Engineer: The target is a WYL domain-containing protein from an uncultured Selenomonas species, and the binder is a nanobody, numbered sequentially along its chain.

Target: MDKFCTIYMYSGACVTVKFAADTSLMDALVDWFGKSFRIKEEGDGKMLVTLKCNEEAMKYWALQYGDCIEIMEPERLRAAVREVVERMAKKYADCPASPVQSF

Starting design: EVQLQASGGGLVQAGGSLRLSCAASGSIYRIIIWAWYRQSPGKERELVAKSFSTGPRYADSVKGRFTISNDAAKNTVDLQMNSLKPEDTAVYYCNAKYLRKDGDEYVLQDVWGQGTQVTVSS

Backbone model:
């Protein structure tokens, strides 16, 4: 995706990223990244994707898809995503859903 | 090697209709997105329509007049152009983003047709 790649090129170097994704995301991958990516079908509606992208941009991109995306490589990026997910989990852990209030 | 062949262009009077077709040939595993672009002399190529699995999208200037559709079995995409205006005059290009098999992987590729002239007379 021209817009996404342009914005995130200003925040650092591009690296090769490998991630697992639901195959239902294929249209989104093509729309966001355009070209220069490879996939290997893993079965059960999953695929392994390899592409080059700005590392910081990729962290935020992967997080927007929740558990539909799992960063595999590089390990530092996987770890960075894990740290964000752990912080998010703590923020929601003891916050019960509010009952529907009268309007 | 994959090639796109566009056809169906020509000269039509304002208010008329044309249907463009584009066929893909070659070693294709799956076409993911079809698109139609157009280019008038002295202007940059602009998007006309994209075909996503979630539905088509159109440039504002053609909404309601143009319809993109594709046939996965034939690896073709069409652009039905109704209520044509002189400003629709351009060379129309089809584009496909598709997967090519490379060993046990698939590689996303981008390919363009040669273009077909559409001329709308007033």
């Amino acid at each position: 995706m021209d817009k996404f790649c342009t914005i995130y090129m200003y925040s650092g170097a591009c690296v090769t990223v490998k991630f697992a994704a639901d195959t239902s995301l294929m249209d989104a991958l093509v729309d966001w990244f355009g070209k220069s990516f490879r996939i290997k079908e893993e079965g059960d509606g999953k695929m392994l994707v390899t592409l080059k992208c700005n590392e910081e941009a990729m962290k935020y991109w992967a997080l927007q898809y929740g558990d539909c995306i799992e960063i595999m490589e590089p390990e530092r990026l996987r770890a960075a995503v894990r740290e964000v997910v752990e912080r998010m989990a703590k923020k929601y852990a003891d916050c019960p859903a509010s009952p529907v209030q009268s309007f | 090697e994959v090639q796109l062949q566009a056809s169906g262009g020509g000269l039509v009077q304002a208010g008329g209709s044309l249907r463009l077709s584009c066929a893909a040939s070659g070693s294709i595993y799956r076409i993911i997105i079809w698109a139609w672009y157009r280019q008038s002399p002295g202007k940059e190529r602009e998007l006309v329509a994209k075909s996503f699995s979630t539905g088509p999208r159109y440039a504002d200037s053609v909404k309601g007049r143009f319809t993109i559709s594709n046939d996965a079995a034939k690896n073709t995409v069409d652009l039905q152009m109704n209520s044509l205006k002189p400003e629709d005059t351009a060379v129309y290009y089809c584009n496909a983003k598709y997967l090519r098999k490379d060993g046990d992987e698939y590689v996303l590729q981008d390919v363009w047709g040669q273009g077909t002239q559409v001329t709308v007379s007033s």

How does it sit?

Analyst: The structures and effects here all come from computer prediction, not measurement. The binder's CDR1 and CDR2 meet a target helix: I32 and I33 rest against V30, K50 and F52 meet D31, and S53 hydrogen-bonds to D27. CDR3 runs along the target's F37 to E41, pairing backbones with it, while the binder's D102, D104 and E105 form salt bridges to the target's R38 or K40.

Engineer: The binder's Y106 makes a backbone hydrogen bond with the target's I39 and lies against E41, while V107 touches R38. What does Y106->V + V107->L do to binding?

Analyst: Predicted binding becomes much weaker. The mutant has no reliable placement, so its contacts cannot explain why. Both changes alter side-chain shape where the backbones pair, and either could be responsible.

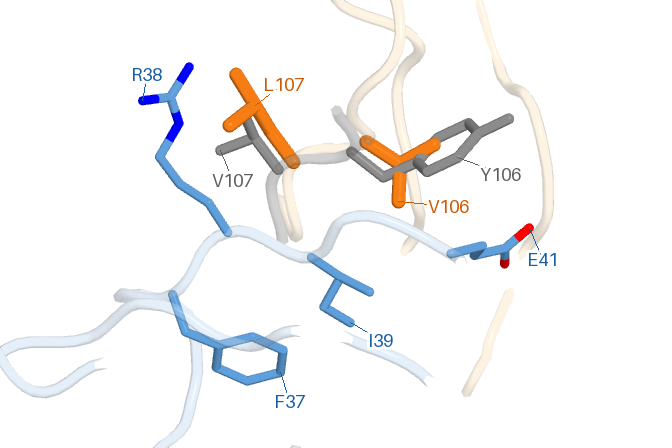
Y106->V + V107->L near the target's F37, R38, I39 and E41, with old side chains gray, new ones orange and target residues blue. Throughout, dashed lines are the polar contacts of just the one model drawn; the discussion ignores those that don't recur across predictions.

Engineer: The binder's R30 grazes the target's M26. L108 nestles among V30, G34, K35 and F37, bonding to the backbone of F37. Would R30->H + L108->Q leave binding unaffected?

Analyst: No, it is predicted to drop sharply, with no dependable pose. Polar glutamine may suit leucine's largely nonpolar niche poorly, though R30->H could contribute.

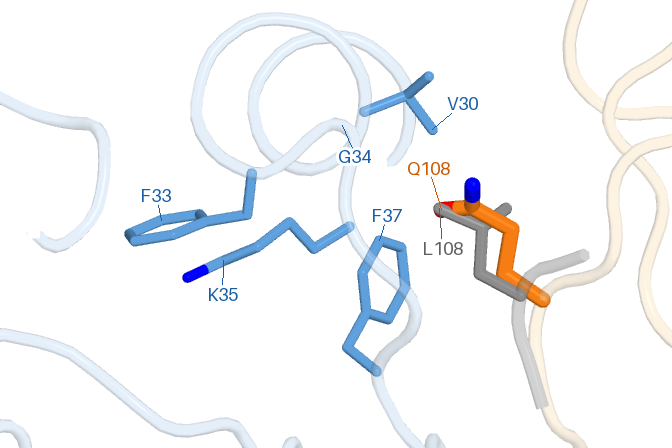
L108->Q beside the target's V30, G34, K35 and F37.

Engineer: Does V107->S + L108->Y, at the valine touching the target's R38 and that same leucine, cost us anything?

Analyst: Yes, a great deal of predicted binding, and the docking becomes uncertain. Tyrosine may be too bulky for the niche, or serine may offer R38 too little surface.

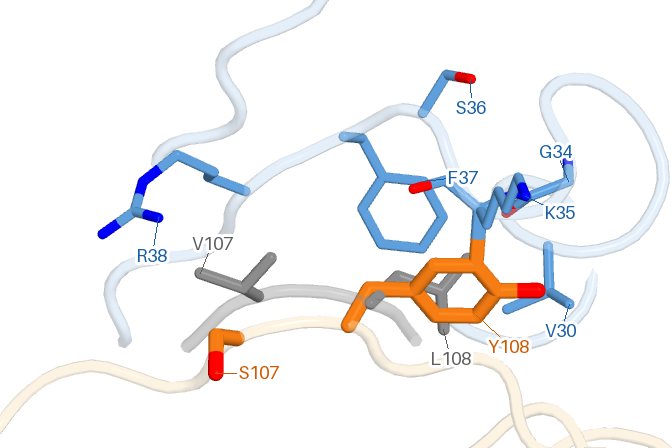
V107->S + L108->Y with the target's V30, G34, K35, F37 and R38.

Engineer: The binder's E105 forms a salt bridge with the target's R38. What follows from E105->Y?

Analyst: Modelled binding becomes far weaker, and no trustworthy pose emerges. This change comes alone, so the starting design plausibly depends on that charge pair.

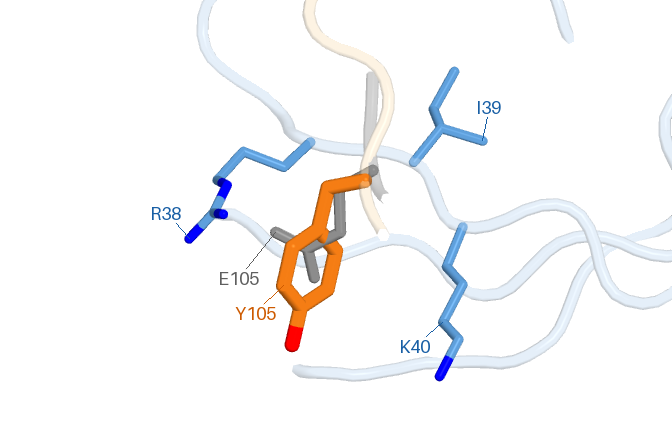
E105->Y near the target's R38, I39 and K40.

Engineer: The binder's I32 rests on the target's M26 and V30. Is binding indifferent to I32->M?

Analyst: No, it is expected to fall. Methionine keeps M26 but loses V30, which suggests that branched isoleucine fits this helix surface better than a flexible, unbranched chain.

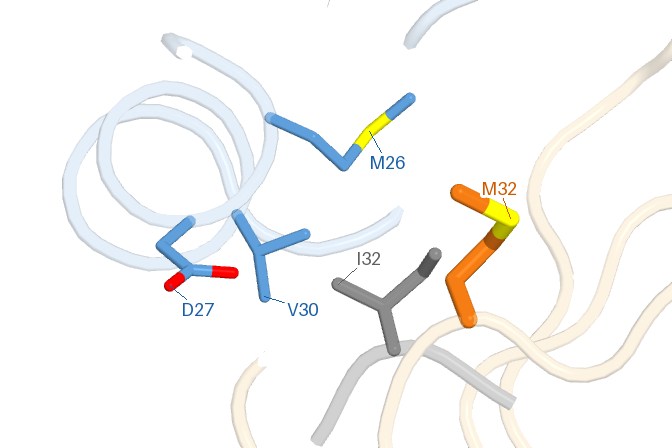
I32->M beside the target's M26, D27 and V30.

Engineer: Back at the binder's V107, against the target's R38, and L108, in the niche by F37, is there a price for V107->D + L108->F?

Analyst: Yes, a large predicted loss, with no settled placement. Aspartate could in principle pair with R38, but no benefit shows. Phenylalanine is nonpolar, so if position 108 is the cause, shape probably matters as well as polarity.

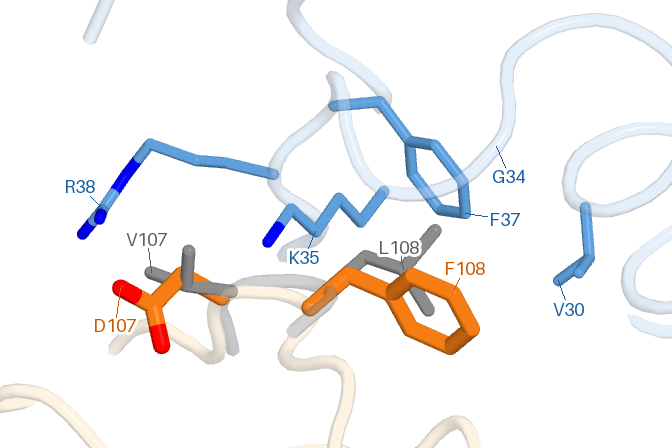
V107->D + L108->F among the target's V30, G34, K35, F37 and R38.

Engineer: The binder's S53 hydrogen-bonds to the target's D27 through both backbone and side chain. What effect does S53->A have?

Analyst: Essentially none on predicted binding. Alanine keeps the backbone bond. The binder's T54 gains a backbone bond to D27 and its D110 a salt bridge to K35, while the K50 bridge to D31 and the L108 backbone bond to F37 disappear. The hydroxyl seems dispensable here, but the starting design remains the running best.

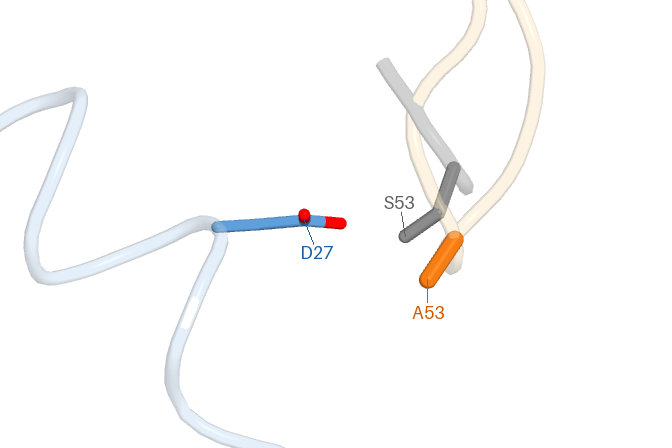
S53->A next to the target's D27.

Engineer: Would R30->L + Y106->V leave binding as it is? The arginine brushes the target's M26, and the tyrosine meets I39 and E41.

Analyst: No, computed binding falls steeply, and the pose is unresolved. Valine at 106 recurs in a much weaker mutant, which casts suspicion on it without isolating it.

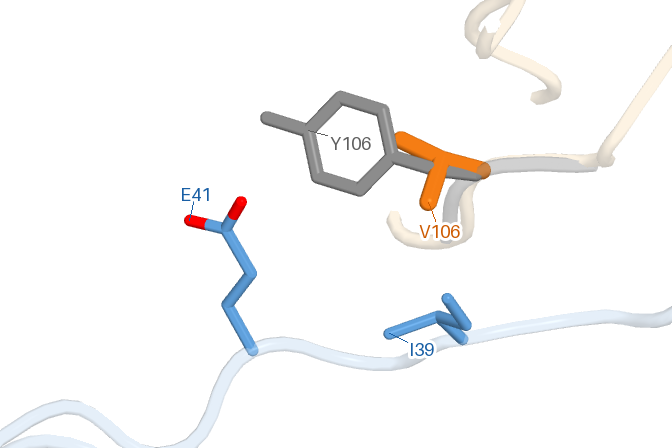
Y106->V beside the target's I39 and E41.

Engineer: Do we give anything up with S53->H + Y106->E, replacing the serine on the target's D27 and the tyrosine on I39 and E41?

Analyst: Yes, predicted binding is lower, with no convincing pose. Glutamate might repel the target's E41, or histidine might crowd D27.

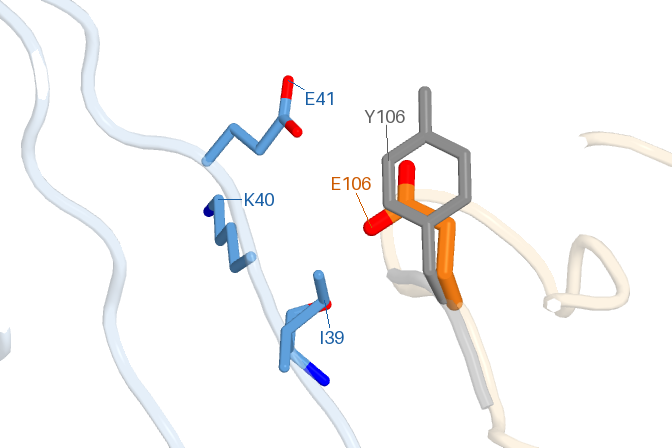
Y106->E near the target's I39, K40 and E41.

Engineer: The binder's F52 lies against the target's D31. What comes of F52->R + Y106->L, which also replaces that tyrosine on I39 and E41?

Analyst: Predicted binding becomes stronger, and this mutant is now the running best. R52 lies against D27 and forms a salt bridge with D31, while L106 keeps the tyrosine's contacts. The binder's R30 gains a bridge to E41 and T54 hydrogen-bonds to D27, although the K50 bridge and L108 backbone bond are lost. Arginine plausibly suits the acidic helix better than phenylalanine, but neither change can claim the gain alone.

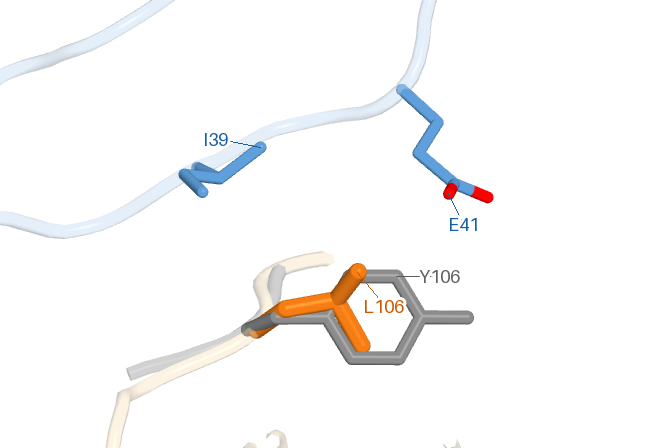
Y106->L beside the target's I39 and E41.

Engineer: Now the binder's R30 pairs with the target's E41, and S53 still holds D27. Would R30->Y + S53->G go unnoticed?

Analyst: No, modelled binding drops far below the running best. Y30 finds no lasting contact, and G53 keeps only the backbone bond. Since alanine was tolerated at 53 earlier, the missing salt bridge is the likelier cause, though glycine could also loosen CDR2.

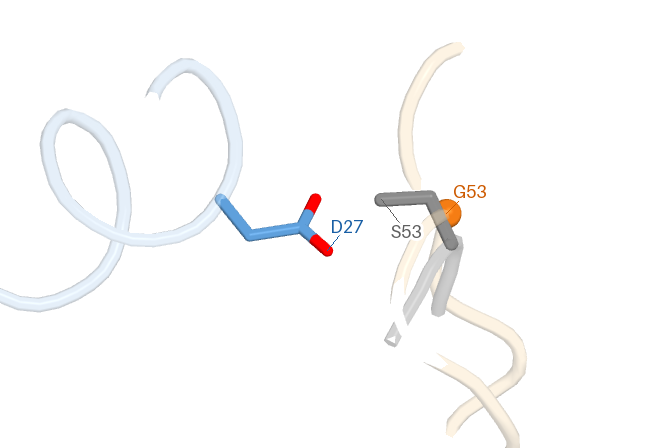
S53->G next to the target's D27.

Engineer: The binder's Y29 lies against the target's E41 and hydrogen-bonds to it, while L99 lightly brushes M26 and I39. Does Y29->T + L99->I cost anything?

Analyst: Yes, the predicted loss is large, and no credible pose remains. Threonine may be too short to reach E41, or isoleucine's branching may disturb CDR3.

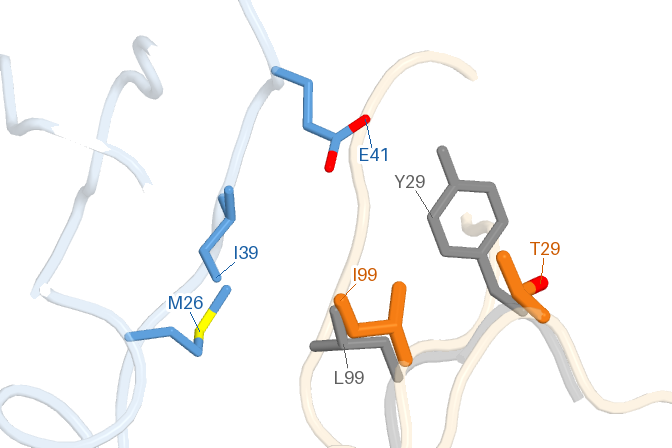
Y29->T + L99->I with the target's M26, I39 and E41.

Engineer: The binder's E105 leans on the target's R38 and pairs with its charge, and L106 meets I39 and E41. What does E105->L + L106->Q do?

Analyst: Binding is predicted to become much weaker. L105 only skims R38, I39 and K40. Q106 keeps the backbone bond, touches I39 and bonds to the backbone of E41, but the binder's Y29 loses its hydrogen bond to E41. Leucine seems to replace neither glutamate's charge nor its close contact, and glutamine may displace Y29.

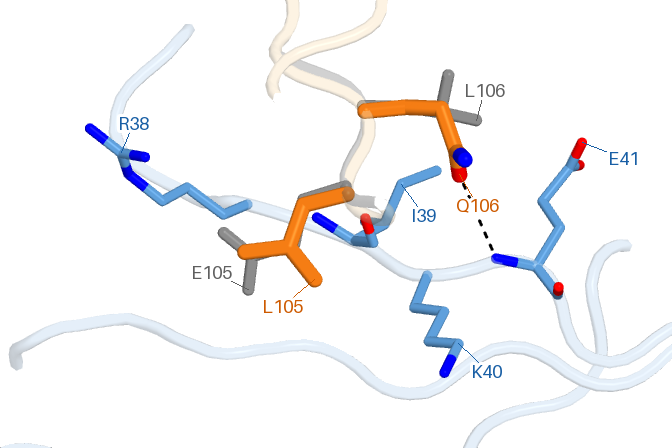
E105->L + L106->Q along the target's R38, I39, K40 and E41.

Engineer: The binder's K97 touches the target's V30. Would K97->L leave binding unchanged?

Analyst: No, predicted binding rises, and the change joins the running best. Leucine contacts both V30 and K35, and the binder's D110 gains a salt bridge to K35. It probably helps to put a nonpolar side chain against valine while removing a positive charge near the target's lysine.

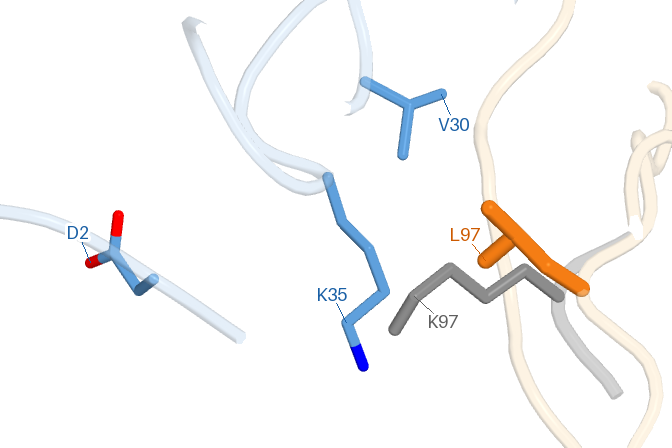
K97->L near the target's D2, V30 and K35.

Engineer: The binder's P56 makes no consistent target contact, and E105 still pairs with the target's R38. Is there a cost to P56->I + E105->Y?

Analyst: No, it gains predicted binding, and both changes are carried forward. Y105 lies against R38, while I56 stays clear of the target. The binder's R52 adds a salt bridge to D27, and L99 and L106 settle against I39, though D104 loses K40 and V107 loses R38.

An aromatic ring can lie favorably along arginine, yet E105->Y alone was very damaging in the starting design. The accumulated changes may let the interface spare that salt bridge, or I56 may act indirectly.

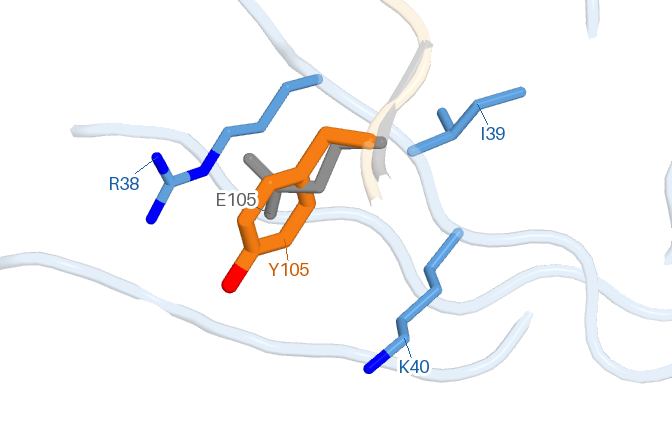
E105->Y near the target's R38, I39 and K40.

Engineer: With the binder's Y105 on the target's R38, and L106 on I39 and E41, what results from Y105->E + L106->V?

Analyst: Computed binding becomes far weaker. E105 touches R38 and I39 and regains its salt bridge. The binder's D102 and D104 bridge to R38 and K40, and V107 returns to R38. However, V106 keeps only I39, no longer reaching E41, and L99 loses I39. Extra charge pairs evidently do not guarantee a gain. Valine may be too short here, consistent with its earlier appearances, though it never comes alone.

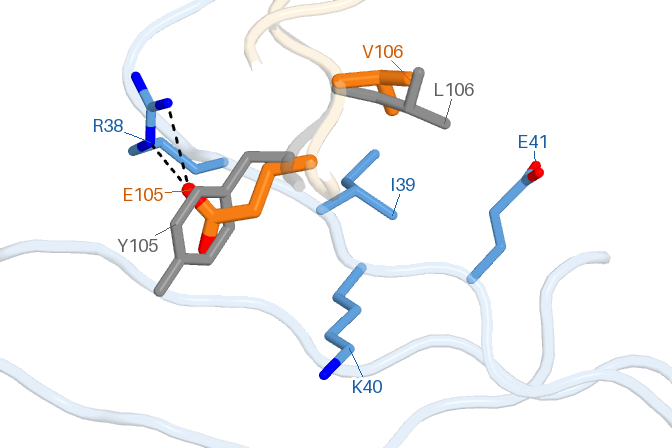
Y105->E + L106->V along the target's R38, I39, K40 and E41.

Engineer: Which design comes out best overall?

Analyst: The one carrying F52->R + P56->I + K97->L + E105->Y + Y106->L. Its modelled interface is confident, and its predicted binding is far stronger than the start's.

Final design: EVQLQASGGGLVQAGGSLRLSCAASGSIYRIIIWAWYRQSPGKERELVAKSRSTGIRYADSVKGRFTISNDAAKNTVDLQMNSLKPEDTAVYYCNALYLRKDGDYLVLQDVWGQGTQVTVSS

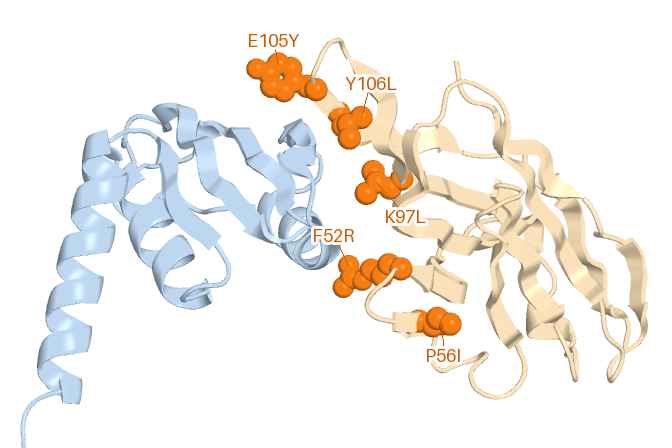
The whole final complex, with the target pale blue, the binder pale orange and side chains that differ from the start as orange spheres.

Engineer: What does this target want from a binder?

Analyst: The predictions favor positive charge and hydrogen-bond donors facing its acidic residues. The binder's R52, S53 and T54 serve the target's D27, R52 also reaches D31, and Y29 and R30 hold E41.

Between those sites, they favor aliphatic side chains: the binder's I32 on M26, L97 on V30 and K35, L99 and L106 on I39, and L108 by K35 and F37. Position 106 also pairs backbones with I39, and D110 balances K35. Facing the target's R38, position 105 depends on context, with glutamate favored at the start and tyrosine in the final combination.

They argue against methionine at 32 and lysine at 97. Less certainly, since these changes come in pairs, they discourage valine or polar residues at 106, glutamine or aromatics at 108, and giving up the side chains that hold the target's E41.